Substitutions in an antibody Fv directed at a MerR family regulator

The target was a MerR family transcriptional regulator from Lactobacillaceae, with the sequence: MEEISKYGKRLHEIIRPDKILLSIRDAARASEVTDTQVRYWIKSGYLSTVKADNGAIKLGIGQIPLIRIIKAFMDEGYTLPAAAEKAQASREIVHSLSKLLLSRLGNIEKTEDGTIFDFGPLDEDPTQHVYGVDAGDQVKFIVQTAEK

The starting Fv, whose residues are marked VH or VL and numbered sequentially along each chain, was: VH: EVQLQESGPSLVKPSQTLSLTCSVTGDSIAEGQWSWIRKFPGNKLEYMGYIYDEDNTFYHPSLKSRISITRDTSKNQHYLQLSSVTTEDTATYYCANEMFEYWGEGTLVTVSA VL: DIVLTQSPATLSVTPGDSVSLSCRASQSVDRSFHWYQQKSHESPRLLIKYISESVSGIPSRFSGSGSGTDFTLSINSVETEDFGMYFCQQKEIKPVTFGGGTKLEIK

Backbone model:
């Protein structure tokens, strides 16, 4: 675990989704919906916005998954209000999963057999670490004693 | 205050096309979903369909072959056309916003030979 | 399509009575279930949204309850202005559907 490991720790500190702001047009394009849909969903209270220093309405990049989940539920036959409610509940789960993974991610090692993600000590036995292994065709978790 | 008002002929002959206008004040029809609903004699309500962004539409499957909903955003109006009408299309026709919070006054259309 | 079956079709009461109107759905509806009132020569008006949520301007004698496939609109101490038609609506799965209505009339 060499140079990649120190950049892995910095990677999750560098990505700040709450600081990436998009115009309505950019958010619509990124989500594959129309500008009119995004404006209406803001007006209806389904999306969160901030005002930029110049007074323009912006959306945080975290709203993009929400827009796409709303669209997915609508494509399944739900009405917009029902889709928005379901999307909010789904977003809370995804946010919690992301928080779990990113808060624990430490070293990353690229090997000839794949990439190893060190999620740090197991709380119940700190001598062991939880590792994620991405071998390309297989993704798995293992628990292994940390090397000295 | 959002207000909707239906207009059009009150009498239509069988096999003709029923054409109605919904005029909206207090909100723009360029955004959101704008619906048509009808109430038959006997008080049954039927959701007919709506128009939304980019002139996309959703129609109730039972009406899909006969219905057309269009709009003119410069006049803030949307329109219902129902082709090949029969006496079973006699109903009071309403327009409404997406949340069904605001309804027009309704217009009775009688289909009679 | 989700079919909404309202019962009774007609309910005759004296002002001051408390009543319950039933609506049964052909399949489960999570939250987007609403009640409307339509008086003679008027357009429908929203009474209760999301099963049980109050609507601004609607008297507190109106309340809603239910879940799954069984829903109820309750009117505590009916007033003469309450006579008319009552419709349930599901707005969760397209197409939006309405119940057949219950007529509330003076006995």

All structures and outcomes were computed, so the rankings describe predicted interface quality and were not tested by experiment.

1. The first candidate, VL E92Y in CDR-L3, ranked higher than the starting design and became the running best. With glutamate here, the Fv could not be placed reliably on the target. The tyrosine lay against target Y78 and A82, where a loop meets a helix, and formed a main-chain hydrogen bond with the backbone of target T79. Its broad ring probably supplied a packing surface that the flexible, charged glutamate lacked.

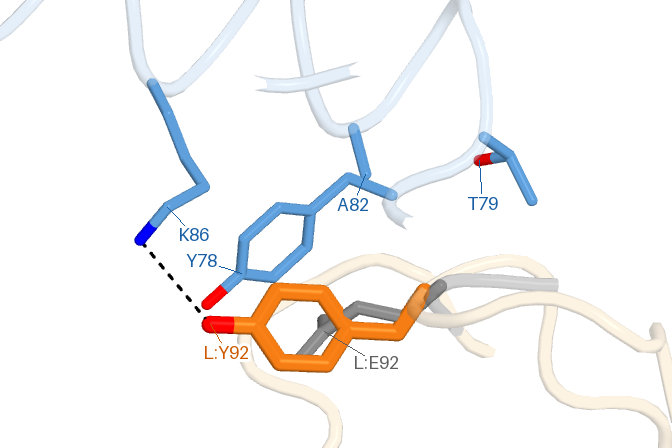
VL E92Y is shown with the old side chain in gray, the new one in orange, and target Y78, T79, A82 and K86 in blue. These views use one predicted model apiece and draw its polar contacts as dashes; the discussion ignores those that don't recur across predictions.

2. VL Y92T was strongly disfavored by the calculation, and tyrosine was retained. The arrangement against target Y78, T79 and A82 gave way to a model with no dependable binding mode. Threonine has the same backbone hydrogen-bonding groups, which suggested that the larger side chain was needed to hold the loop in position.

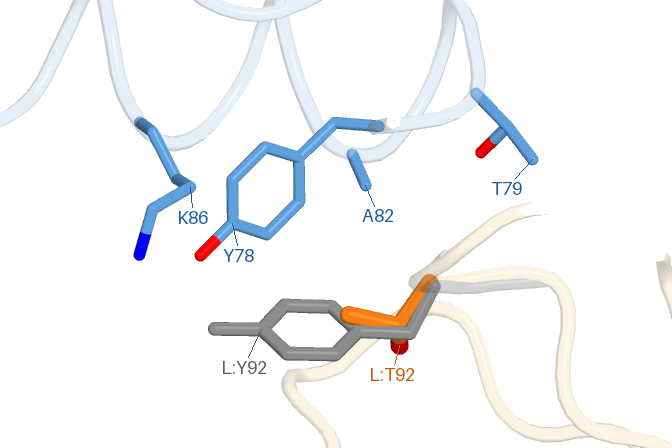
VL Y92T is shown with target Y78, T79, A82 and K86.

3. VH Q33W, in CDR-H1, ranked lower than the running best and was discarded. Glutamine had only grazed target Y40, M74 and L80, whereas tryptophan settled against the hydrophobic M74 and L80. VH D53 gained contact with target T36, but VH Y52 lost its hydrogen bond to target W41. The bulky indole may have gained its packing at the expense of the neighboring loop's fit.

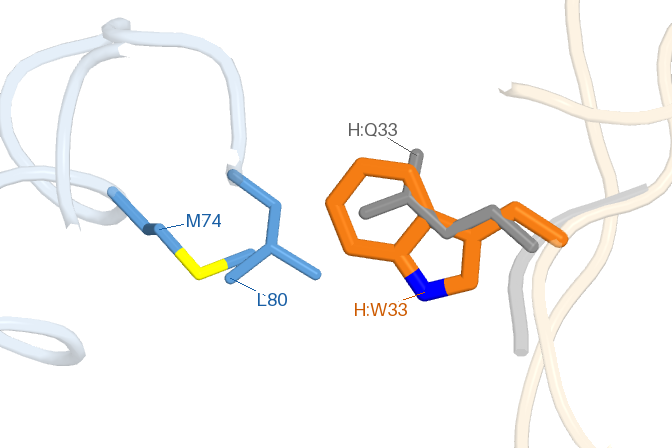
VH Q33W is shown beside target M74 and L80.

4. The calculation disfavored VH A30N/M99F, in CDR-H1 and CDR-H3, and neither substitution was kept. Asparagine, like alanine, made only marginal contact with target T36. Methionine had brushed target P81, and phenylalanine also reached Y40, S44 and Y46 without packing firmly on any. VH D53 and VH E54 gained contacts with target Q37 and T34, respectively, while VH Y52 lost its packing against Q37 and Y40 and its hydrogen bond to W41. These losses plausibly outweighed the gains, although neither substitution could be blamed individually.

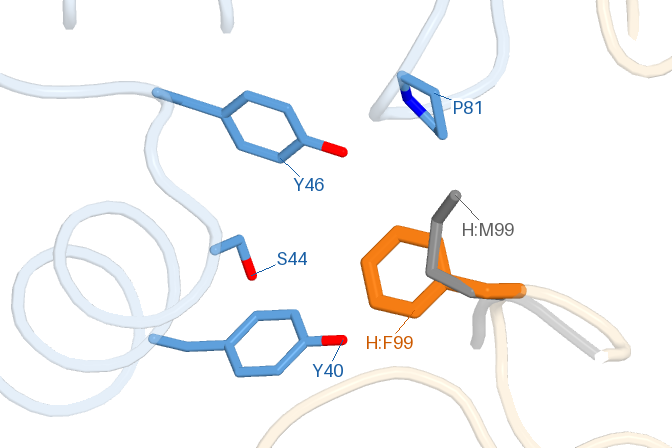
VH M99F is shown with target Y40, S44, Y46 and P81.

5. VH Q33E ranked about level with the running best and was not adopted. Glutamate kept the faint contacts with target M74 and L80 but not that with Y40. Elsewhere, VH E31 gained a salt bridge to target R39, and VL K91 packed against target T79. The contacts did not explain why these additions brought no advantage.

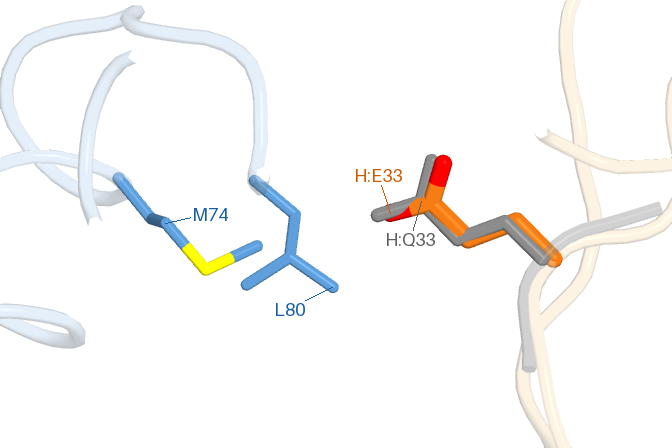
VH Q33E is shown beside target M74 and L80.

6. VL S32F, in CDR-L1, ranked far higher and joined VL E92Y in the running best. Serine had scarcely reached target A82, whereas phenylalanine covered P81, A82 and E85 on the same helix. Proline, alanine and the methylene groups of glutamate offer a nonpolar surface, and burying it under a ring probably drove the improvement. VH R71, in the framework, also gained a hydrogen bond to target T36, and VL Y92 came to rest against target K86.

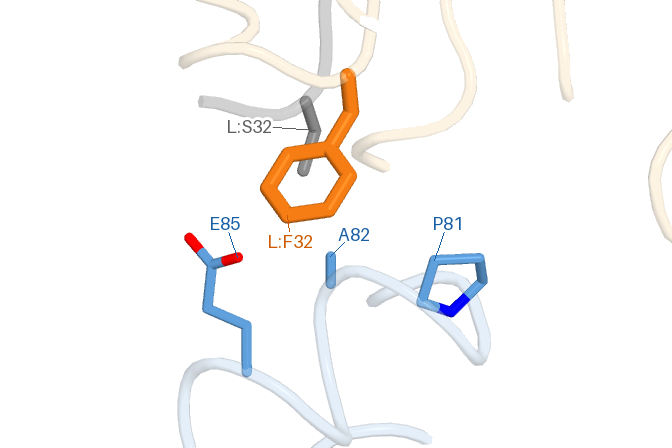
VL S32F is shown with target P81, A82 and E85.

7. VH E31D/E101D was favored by the calculation, and both substitutions were carried forward. In CDR-H1, VH E31 had simply packed against target R39. Aspartate preserved that contact and added a salt bridge to R39, along with a backbone-mediated hydrogen bond to target K43. VL K91 also gained packing against target T79 and P81. VH position 101, in CDR-H3, had no persistent target contact before or after. The shorter acid at VH position 31 may have suited the basic face of the helix better, but its contribution was not isolated.

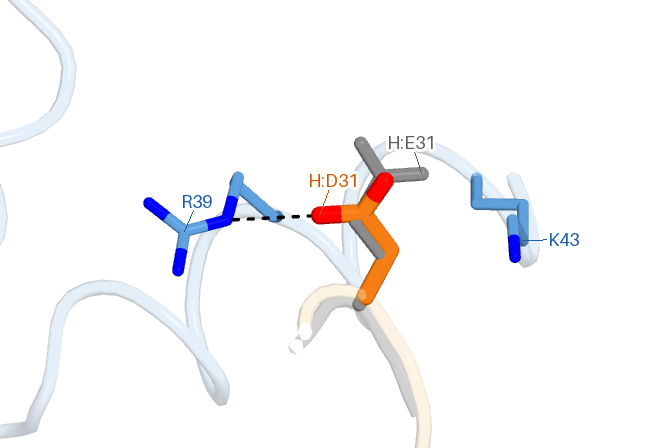
VH E31D is shown with target R39 and K43.

8. VL D30E/I93L left the ranking essentially unchanged and was set aside. In CDR-L1, glutamate formed a new salt bridge with target K86 but, like aspartate, remained close to the negatively charged target E85. In CDR-L3, leucine lay against target Y78 as isoleucine had, while VL K91 lost its packing against target T79. The new ion pair may have been worth little with the repulsion still present.

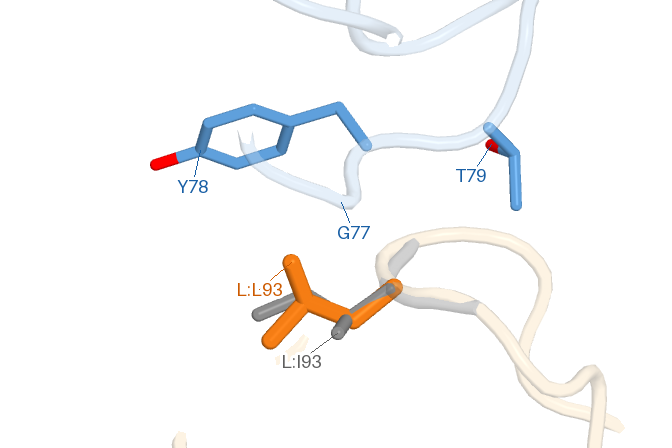
VL I93L is shown with target G77, Y78 and T79.

9. VL K91Q, in CDR-L3, was neither favored nor disfavored, so lysine stayed. Glutamine reproduced the backbone hydrogen bond to target T79 and the packing against T79 and P81, and VL Y92 gained a further backbone hydrogen bond to T79. The position appeared to depend on its main chain and on side-chain packing more than on positive charge.

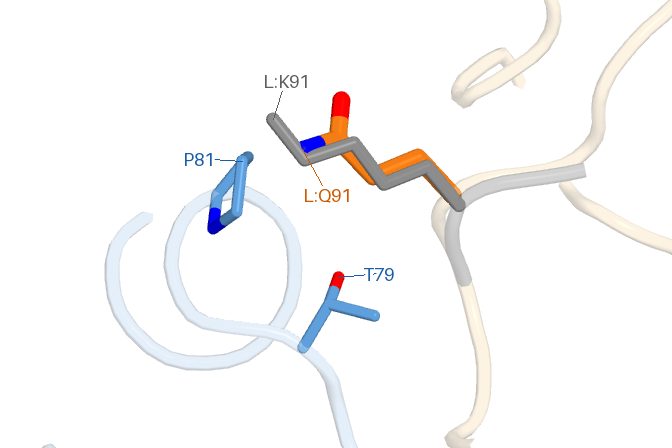
VL K91Q is shown beside target T79 and P81.

10. VH D53Y, in CDR-H2, ranked far lower and was rejected. Aspartate had hydrogen-bonded to target T34 and nestled against T34 and T36, at the junction of a loop and a helix. Tyrosine lay against T36 and Q37 instead, without that bond. VH A30 also lost its backbone hydrogen bonds to target T36 and R39, and VH D31 its packing against R39. Removing the compact polar contact seemed to unsettle CDR-H1 as well.

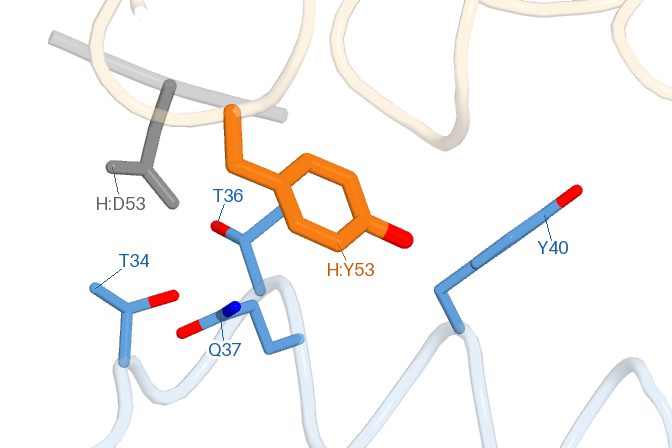
VH D53Y is shown with target T34, T36, Q37 and Y40.

11. VL I93L on its own ranked on a par with the running best, which stood. Either isomer packed against target Y78, and VL K91 again lost its packing against target T79, as in candidate 8. The aromatic ring of Y78 apparently accepted both branching patterns in its aliphatic partner.

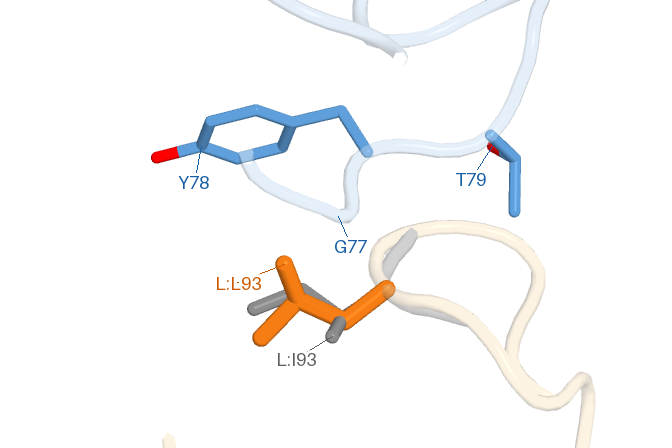
VL I93L is shown beside target G77, Y78 and T79.

12. VH D55E, in CDR-H2, made no appreciable difference to the ranking and was not kept. The extra methylene turned a glancing contact with target T34 into packing while preserving the charge. This addition was presumably too small to matter.

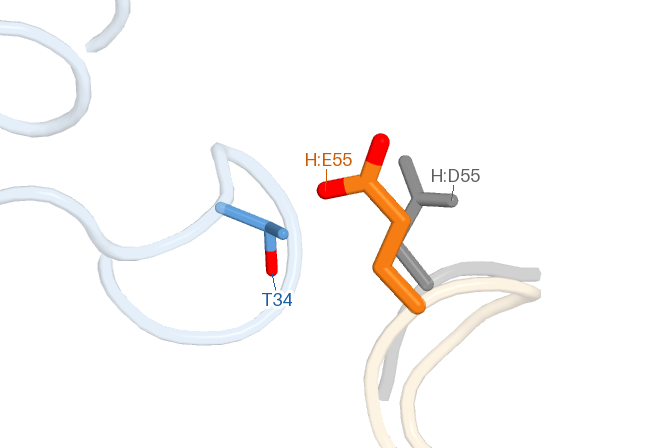
VH D55E is shown with target T34.

13. The calculation was indifferent to VL R31G, in CDR-L1, and arginine remained in the running best. Arginine had formed a salt bridge with target E85, whereas glycine made no lasting target contact. The bridge therefore seemed dispensable, perhaps because the cost of desolvating the charges and ordering a long side chain offset their attraction.

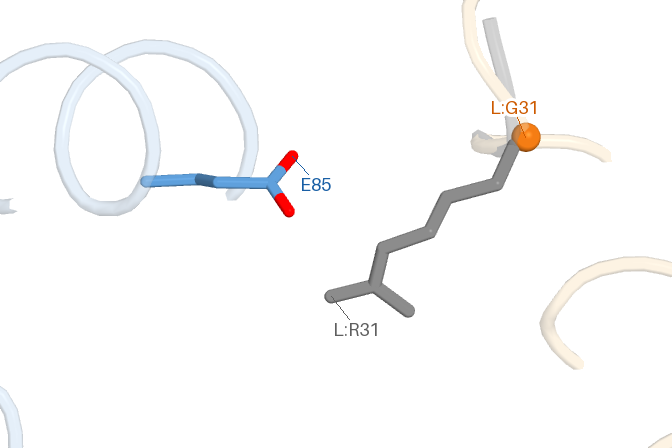
VL R31G is shown with target E85.

14. The candidate VH Y52E/VL I93L ranked lower and was dropped. In CDR-H2, tyrosine had stretched across target T36, Q37 and Y40 and hydrogen-bonded to W41, while glutamate held no stable contact. VH A30 lost its backbone bonds to target T36 and R39, and VH D31 its packing against R39, although VH E54 gained contact with target T34. VL L93 still lay against target Y78. Because VL I93L alone had been neutral, the decline most likely arose from removing the tyrosine.

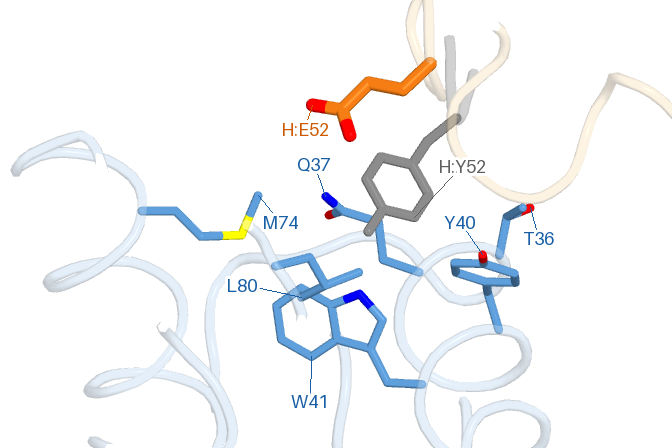
VH Y52E is shown with target T36, Q37, Y40, W41, M74 and L80.

15. VH Y52E/VL K91Q was also disfavored, leaving the running best unchanged. In place of the tyrosine's packing and hydrogen bond, glutamate merely skimmed target Q37 and M74. VL Q91 kept the contacts with target T79 but not with P81. The CDR-H1 losses of candidate 14 recurred, despite new packing of VH D31, VH E54 and VL R31 against target Y40, T34 and E85, respectively. Since VL K91Q alone had been neutral, the result again pointed to VH Y52.

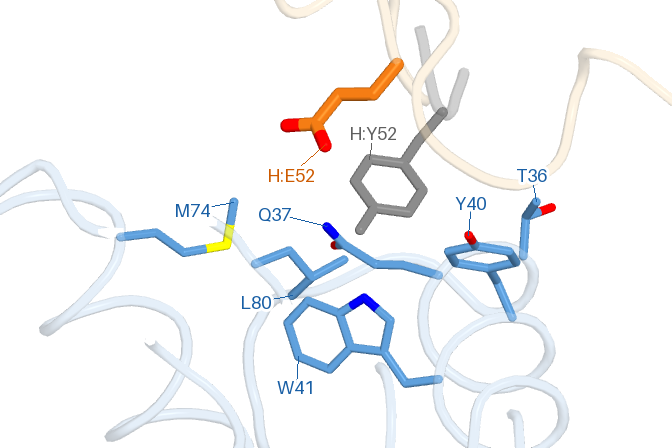
VH Y52E is shown among target T36, Q37, Y40, W41, M74 and L80.

16. VH D53S ranked far lower, and aspartate was retained. Serine sustained neither the hydrogen bond to target T34 nor the packing against T34 and T36. Hydrogen bonds were also lost between VH A30 and target R39, VH D31 and target K43, and VH Y52 and target W41. As both a larger and a smaller hydroxyl-bearing residue fared badly, crowding alone was an unlikely explanation. The site probably required the particular reach and carboxylate of aspartate.

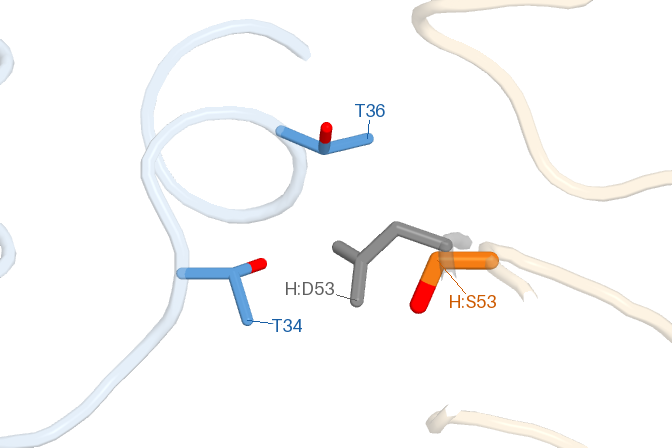
VH D53S is shown beside target T34 and T36.

The best design overall was candidate 7, which carried VH E31D/E101D and VL S32F/E92Y. It ranked far higher than the starting design and had a confidently predicted interface. Its sequence was: VH: EVQLQESGPSLVKPSQTLSLTCSVTGDSIADGQWSWIRKFPGNKLEYMGYIYDEDNTFYHPSLKSRISITRDTSKNQHYLQLSSVTTEDTATYYCANEMFDYWGEGTLVTVSA VL: DIVLTQSPATLSVTPGDSVSLSCRASQSVDRFFHWYQQKSHESPRLLIKYISESVSGIPSRFSGSGSGTDFTLSINSVETEDFGMYFCQQKYIKPVTFGGGTKLEIK

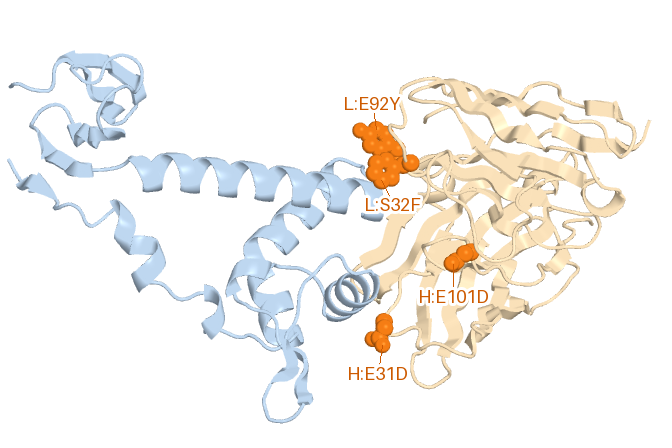
The whole final complex is shown with the target in pale blue, the binder in pale orange, and the side chains that differ from the start as orange spheres.

The predictions favored a binder that engaged two patches of the target. On the loop and helix from target G77 to K86, they favored aromatic side chains, with VL Y92 against Y78, A82 and K86, and VL F32 over P81, A82 and E85. Backbone hydrogen bonds from VL K91, VL Y92 and VL K94 secured the target loop, and either isoleucine or leucine served at VL position 93. From target T34 to K43, they favored tyrosine at VH position 52 for packing and hydrogen bonding, and aspartate at VH position 53 beside T34. VH D27 and VH D31 supplied acidic partners for target K43 and R39, although VH E31D was tested only together with VH E101D.

The predictions disfavored glutamate or threonine at VL position 92, serine at VL position 32, glutamate at VH position 52, and tyrosine or serine at VH position 53. They also went against candidates whose added VH bulk came with lost VH Y52 contacts. Gaining or losing a salt bridge at VL position 30 or 31 made little difference, so predicted binding appeared to rest mainly on aromatic packing and a well-seated CDR-H2.